Researcher: The target is UCP020217 from Desulfonema limicola, possibly a single domain of it, and the site spans a helical face and a neighbouring strand.

The target sequence is: MYREKKGNILGRHRNLAWKLAEEAAGLLKKLFCAQKVVVFGSLTSETNFTEWSDIDLAAWGLPLCDYYKAVAAVTGLSPDFEINLVVPGMCSESLLKKIMTQGIAI

The starting binder is a nanobody: QVQLVESGGGLVQAGGSLRLSCAASGYTSGAKLEGWFRQAPGKEREGVAAMDVSKGGALYADSVKGRFTISRDKGKNTVYLQMDSLKPEDTATYYCAALFKYGRRNNELHWGQGTQVTVSS

Computed backbone of the complex, before any changes:
């Protein structure tokens, strides 16, 4: 039986989160016609993403009725990660600035 | 089971105001989104407003922006829709809606029974 280092386990966890974020962005673009998807929050940092961290996404081009369905769809993608989805109209000015300056478009 | 009960509907003159309430009872922990939809006779149900329960961000349909305000009383587990500058085209049955998270899967949108809002000219 092999033994994995904690750092390797956390790195694998972060890689799974990125893969899931990309899957969610694809779903948002193809099924809900999102124009742009940005990952923000701790997932954009190699050192701040832990096993308890959420996946934070922002999406452009989602009308209100599609937003409800989009949230349901992305939160249902995995039992292992909490996915938060916001749209620009919901963001405070400071949060939107942080998303636009520190986020990673996918 | 979660039950959503709307109140506050009625007849109002154009330009007037109403405040709708939606009280949640039963199992209410784990709500992800709360909001309002409406449906006029012969039309499809449309979203009016949504609120992220954890951080309170709100989103509105273009047709109601600047006139309607969604808010939440955390202590009473109640969501409100303040409707100002009402127009005849706002006439509809208004439904409270909540998206509840049952674990990390099986998210379901729950509906209230609806409350009638009629705006006369």
């Amino acid at each position: 039986m092999y033994r994995e280092k904690k750092g390797n386990i956390l790195g694998r966890h972060r890689n799974l989160a990125w893969k899931l974020a990309e899957e969610a962005a694809g779903l948002l673009k193809k099924l809900f016609c999102a124009q742009k998807v940005v990952v923000f929050g701790s997932l954009t940092s190699e050192t701040n993403f832990t096993e308890w961290s959420d996946i934070d996404l922002a999406a452009w081009g989602l009308p209100l009725c599609d937003y409800y369905k989009a949230v349901a769809a992305v939160t249902g993608l995995s039992p292992d990660f909490e996915i938060n989805l916001v749209v620009p109209g919901m963001c405070s000015e400071s949060l939107l600035k942080k998303i636009m300056t520190q986020g990673i478009a996918i | 089971q979660v039950q959503l009960v709307e109140s506050g509907g009625g007849l109002v003159q154009a330009g007037g105001s109403l405040r709708l309430s939606c009280a949640a009872s039963g199992y209410t922990s784990g709500a992800k989104l709360e909001g309002w939809f409406r449906q006029a006779p012969g039309k499809e149900r449309e979203g009016v407003a949504a609120m992220d329960v954890s951080k309170g961000g709100a989103l509105y349909a273009d047709s109601v922006k600047g006139r309607f305000t969604i808010s939440r009383d955390k202590g009473k587990n109640t969501v409100y829709l303040q409707m100002d500058s009402l127009k005849p085209e706002d006439t509809a049955t208004y439904y409270c809606a909540a998206l509840f998270k049952y674990g990390r899967r099986n998210n379901e949108l729950h509906w209230g029974q609806g409350t009638q809002v009629t705006v006369s000219s």

Modeller: Numbering runs sequentially along each chain, without an antibody scheme. The site includes the target's aromatic Y67 and Y68, nonpolar L64, V71, V87 and M90, and acidic D54 and E82. All structures and binding effects here are computed, not measured. Each mutant is built on, and compared with, the best binder so far, the incumbent.

Researcher: Are A to Y at position 50 and L to E at 59 tolerated?

Modeller: No, much predicted affinity is lost. A50 sits against the target's Y68, and L59 against its L64, Y67, V87 and M90. The mutant cannot be placed reliably, but crowding at 50 or charge in a greasy patch could be responsible.

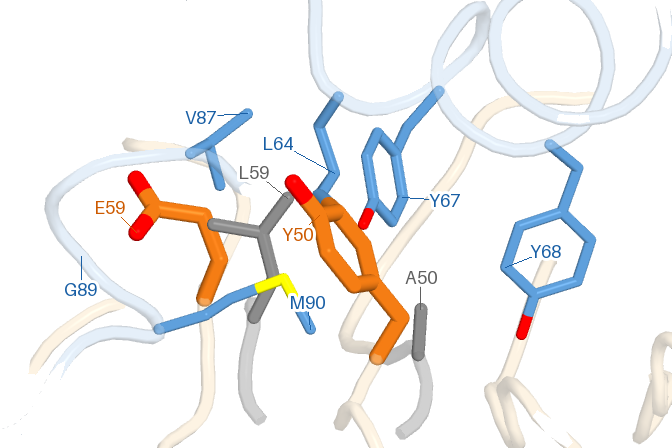
L59E and A50Y near target L64, Y67 and Y68, with old side chains gray, new ones orange and target residues blue. These views use one predicted model apiece and draw its polar contacts as dashes; the discussion ignores those that don't recur across predictions.

Researcher: Is K to Y at position 32, with K to R at 101, harmful or helpful?

Modeller: Harmful, the prediction suggests. Both lysines form salt bridges with the target's E82, and K32 also hydrogen-bonds to its N84 and I83 backbone. Tyrosine gives up a charge, though the new arrangement is uncertain.

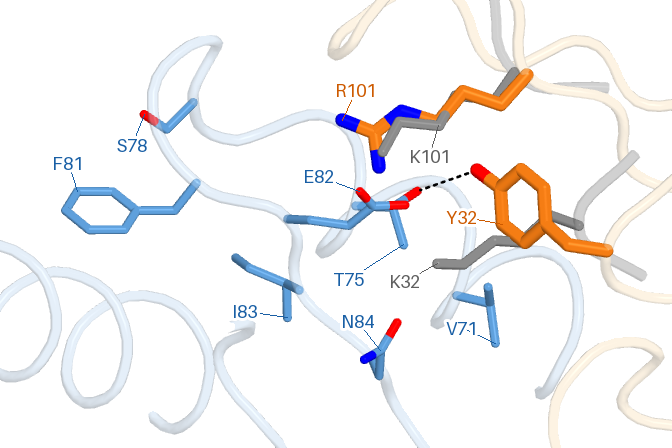
K32Y and K101R near target T75, E82 and N84.

Researcher: Is binding enhanced by A to Q at position 50 and R to S at 105?

Modeller: No, predicted binding is greatly diminished, with no dependable pose. Glutamine may be too large beside the target's Y68, and serine too short to replace arginine's hydrogen bond to the target's G76 backbone.

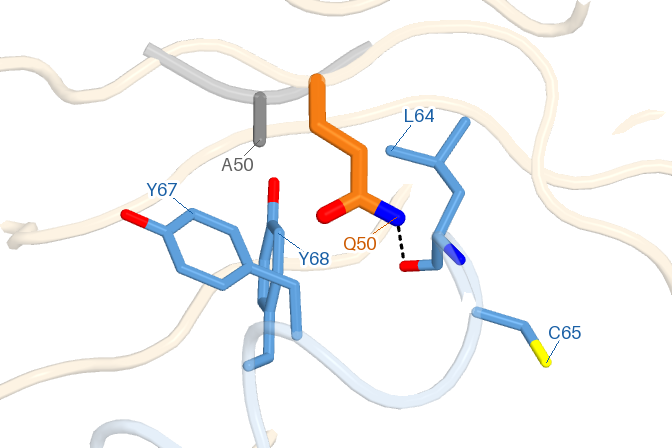
A50Q near target Y67 and Y68.

Researcher: With D to Q at position 52 and R to G at 104, does the mutant bind more tightly?

Modeller: Yes, more tightly as modelled, and it becomes the incumbent. D52 only grazes the target's M90, whereas Q52 hydrogen-bonds to its Y67 and L85 backbone. The longer, neutral amide may outweigh the loss of R104's contact with target P79.

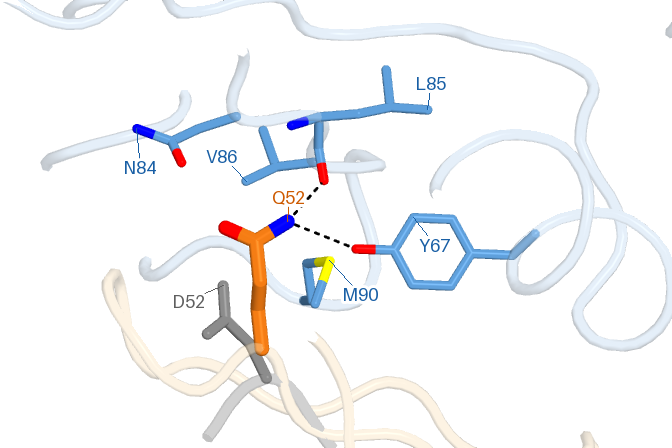
D52Q near target Y67, L85 and M90.

Researcher: What happens with L to Y at position 33 and K to F at 101?

Modeller: Predicted binding drops sharply. L33 nestles among the target's Y67, Y68 and V71, while K101 rests on its T75. Aromatic rings may not fit, though no trustworthy pose shows this.

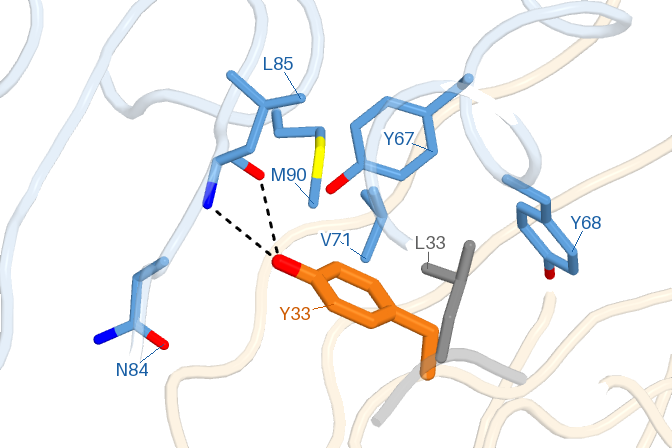
L33Y near target Y67, Y68 and V71.

Researcher: What consequence do L to W at position 59, L to Y at 99 and K to S at 101 have?

Modeller: Computed binding becomes far weaker, and the geometry is unresolved. Both leucines cover nonpolar surface, L99 at the target's V71 and A72, where larger rings may clash. Serine may also fall short of target T75.

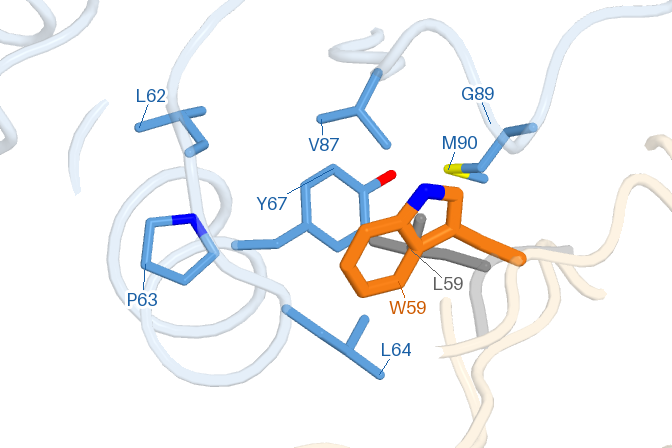
L59W near target L64, Y67 and V87.

Researcher: Does the binder tolerate K to L at position 32, L to N at 33 and L to M at 59?

Modeller: No, expected affinity falls steeply. No reliable structure emerges, but the mutations remove the charge facing target E82 and put a polar amide where leucine meets the target's tyrosines.

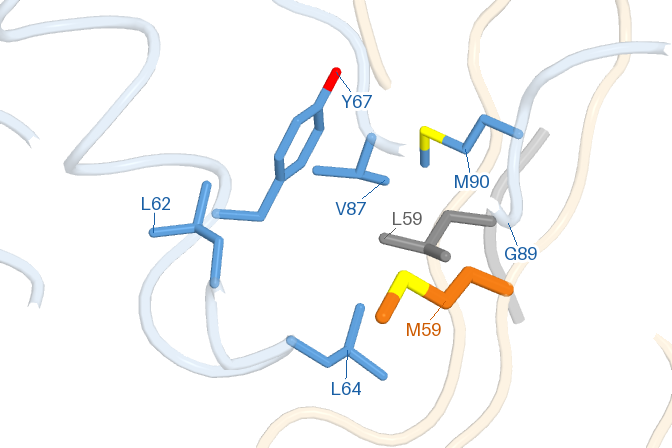
L59M near target L64, Y67 and V87.

Researcher: Do A to M at position 58, L to K at 59 and N to I at 107 help or harm?

Modeller: They harm predicted binding badly. In the incumbent, A58 skims target G89 and M90, and N107 lies against target A72. The new contacts are unclear, although lysine, like glutamate, plausibly suits L59's nonpolar patch poorly.

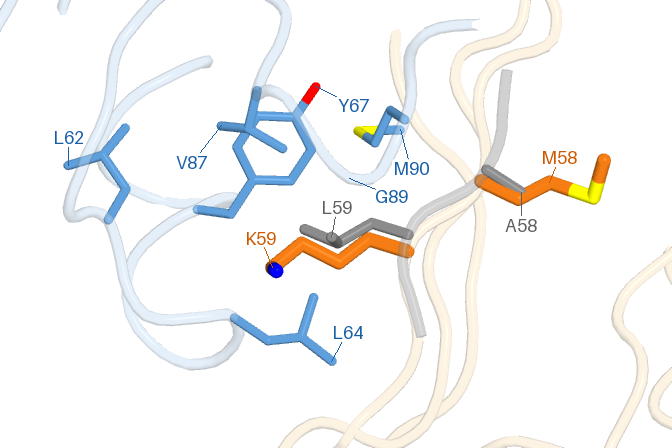
L59K and A58M near target L64, G89 and M90.

Researcher: Do L to P at position 33 and G to V at 57 enhance binding?

Modeller: No, modelled binding is much diminished. P33 loses leucine's hold on the target's Y67, Y68 and V71, the binder shifts, and K32 loses its hydrogen bonds to the strand. V57 reaches target L95 and other hydrogen bonds form, apparently without compensating.

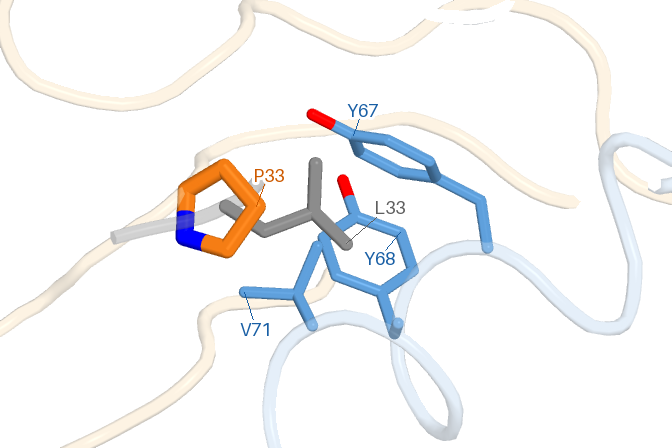
L33P near target Y67, Y68 and V71.

Researcher: Does G to P at position 57, with N to G at 107, give tighter binding than the incumbent?

Modeller: No, looser binding is predicted. P57 gains contact with the target's V86 and L95, but G107 hardly reaches its A72, and L59 leaves its L64 and G89. Those losses may dominate.

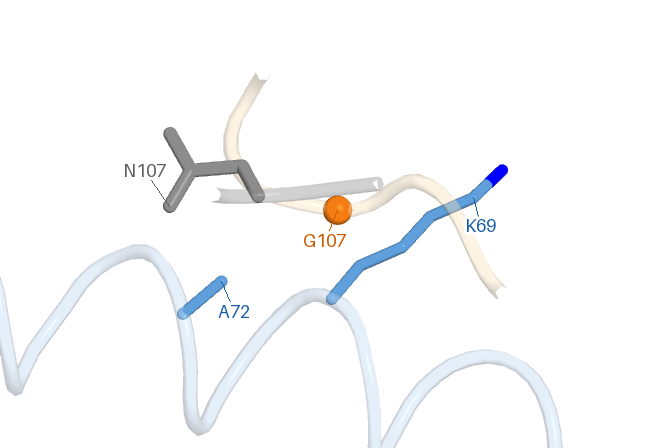
N107G near target K69 and A72, with the old binder laid onto the new pose.

Researcher: What happens with A to T at position 58 and N to T at 107?

Modeller: Predicted binding goes up, giving a new incumbent. Position 58 stays peripheral, while 107 trades target A72 for T75. R105 settles against target G76 and L77, and Q52 against target M90. This packing may offset losing Q52's hydrogen bond to target Y67 and K55's salt bridge to target D56.

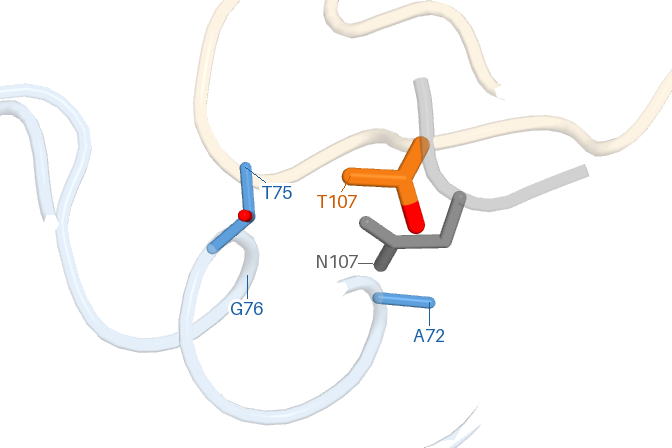
N107T near target A72, T75 and G76.

Researcher: What follows from T to V at position 58 and L to M at 59?

Modeller: Modelled binding becomes weaker. V58 remains marginal, while M59 keeps the target's L64, V87 and M90 but loses its Y67 and G89. Leucine's branched shape may matter as well as its greasiness.

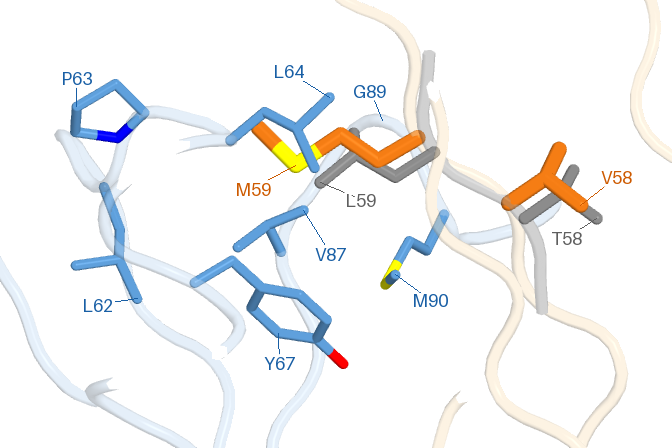
L59M and T58V near target Y67, G89 and M90.

Researcher: Are A to I at position 31 and S to R at 54 tolerated?

Modeller: Yes, predicted affinity even improves, and both are kept. Neither original residue holds the target steadily, nor does I31. However, the binder's R54 and K55 now both form salt bridges with the target's D54, suggesting a gain from complementary charge.

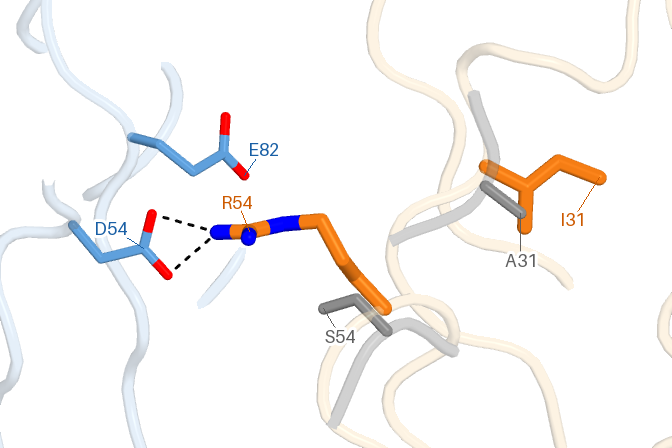
S54R and A31I with target D54 and E82.

Researcher: Is K to Y at position 32, with K to G at 55, helpful or harmful?

Modeller: Very harmful, by the prediction. Y32 touches the target's V71 and hydrogen-bonds to its N84 and L85 backbone, but the lysines' salt bridges to target E82 and D54 vanish. Those charge pairs seem hard to replace.

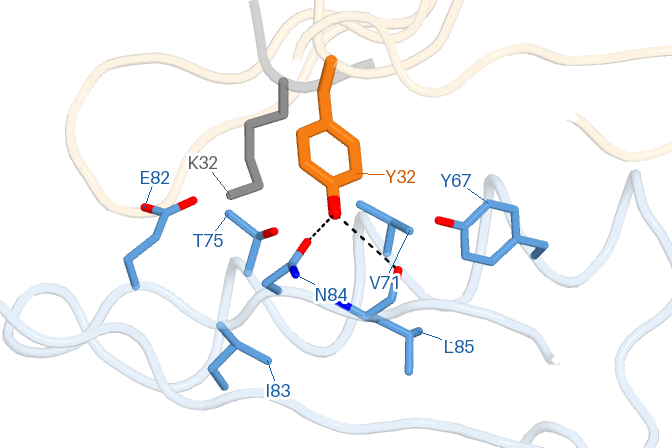
K32Y near target V71, E82, N84 and L85.

Researcher: Is binding enhanced by G to L at position 57 and L to I at 109?

Modeller: No, computed binding is essentially unaltered, so the incumbent stays. L57 makes fuller contact with target M90 to no evident benefit, and I109, like leucine, only brushes target Y68.

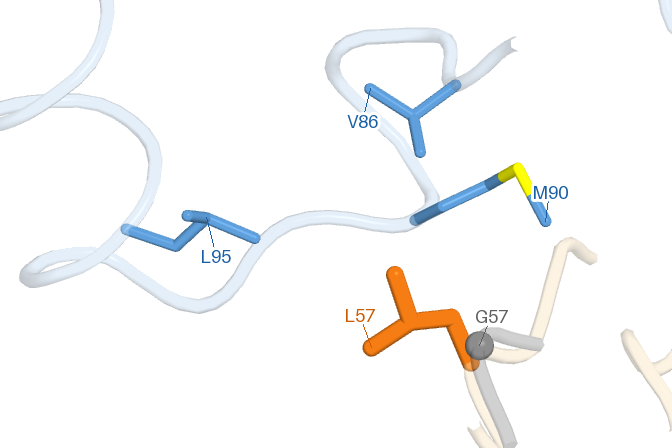
G57L near target V86, M90 and L95.

Researcher: Do E to I at position 34, L to A at 99 and L to I at 109 tighten binding?

Modeller: Yes, tighter binding is predicted, and this becomes the incumbent. Position 99 exchanges the target's V71 and A72 for Y68, and I109 now presses on its Y68 and K69. Position 34 still makes little contact, and K101 loses its salt bridge to target E82. Smaller alanine may let the helix settle differently, but no mutation can be credited alone.

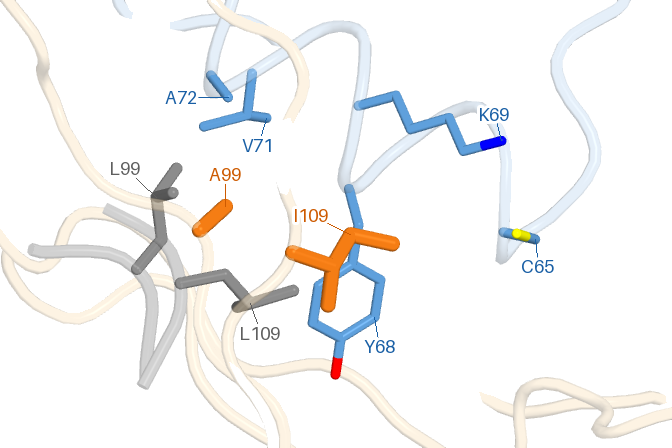
L99A and L109I near target Y68, K69 and A72.

Researcher: What happens with F to V at position 100, R to G at 105 and T to V at 107?

Modeller: Binding is expected to go down. Position 107 moves from the target's F32 and K69 to its A72 and T75, while 100 and 105 make little contact either way. A99 loses target Y68, which may matter, but with gains elsewhere the contacts give no clear explanation.

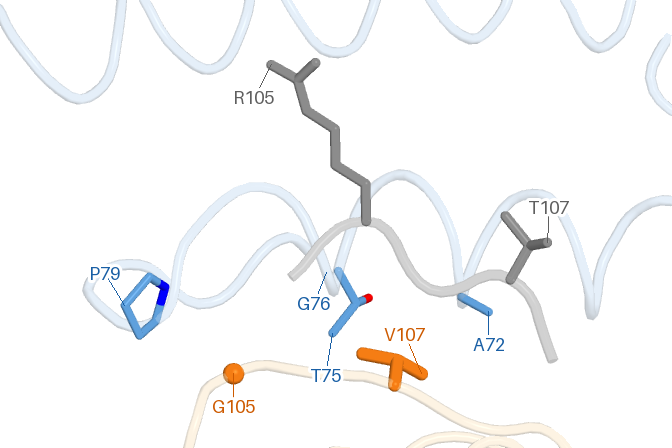
T107V and R105G near target A72, T75 and G76, with the old binder laid onto the new pose.

Researcher: What consequence do L to R at position 33 and G to M at 35 have?

Modeller: Predicted binding becomes much weaker, without a credible pose. Arginine brings charge to leucine's nonpolar niche, and methionine adds bulk where G35's backbone hydrogen-bonds to target Y68. Either could disrupt the fit.

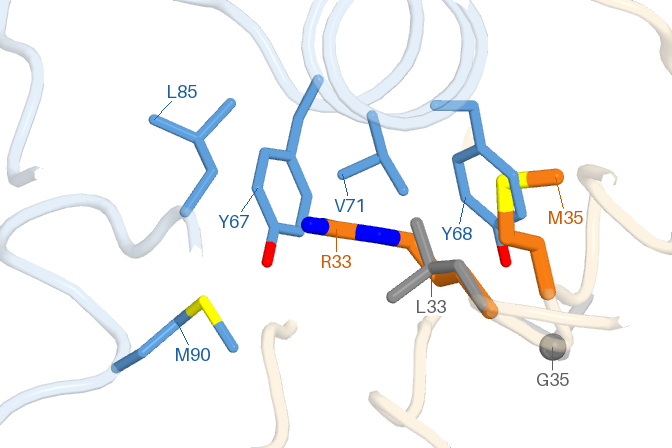
L33R and G35M near target Y67, Y68 and V71, with the mutant laid onto the incumbent's pose.

Researcher: Which design is best overall?

Modeller: The one carrying A31I, E34I, D52Q, S54R, A58T, L99A, R104G, N107T and L109I. Its interface is confidently modelled, and its predicted binding is far better than the starting design's.

Its sequence is: QVQLVESGGGLVQAGGSLRLSCAASGYTSGIKLIGWFRQAPGKEREGVAAMQVRKGGTLYADSVKGRFTISRDKGKNTVYLQMDSLKPEDTATYYCAAAFKYGGRNTEIHWGQGTQVTVSS

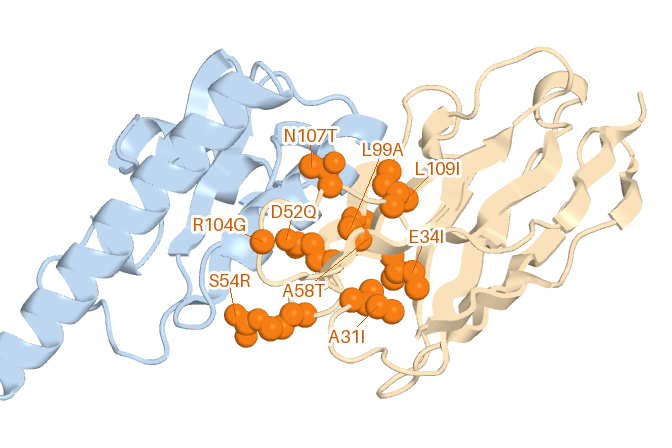
The final complex, with the target pale blue, the binder pale orange and mutated side chains as orange spheres.

Researcher: What does this target want from a binder?

Modeller: The predictions favor a close fit around the target's Y68, supplied by the binder's F37, I109, small alanines at 50, 97 and 99, and backbone hydrogen bonds from 35, 36 and 49. They also favor leucines at 33 and 59 on the nonpolar surface, a neutral amide at 52 against the strand, and positive charges at 32, 54 and 55 facing the target's E82 and D54.

Because the mutations come in groups, single-position lessons are inferences. Still, the predictions argue against enlarging A50, removing the charges at 32 and 55, or replacing L33 or L59, particularly with charged or bulky aromatic side chains.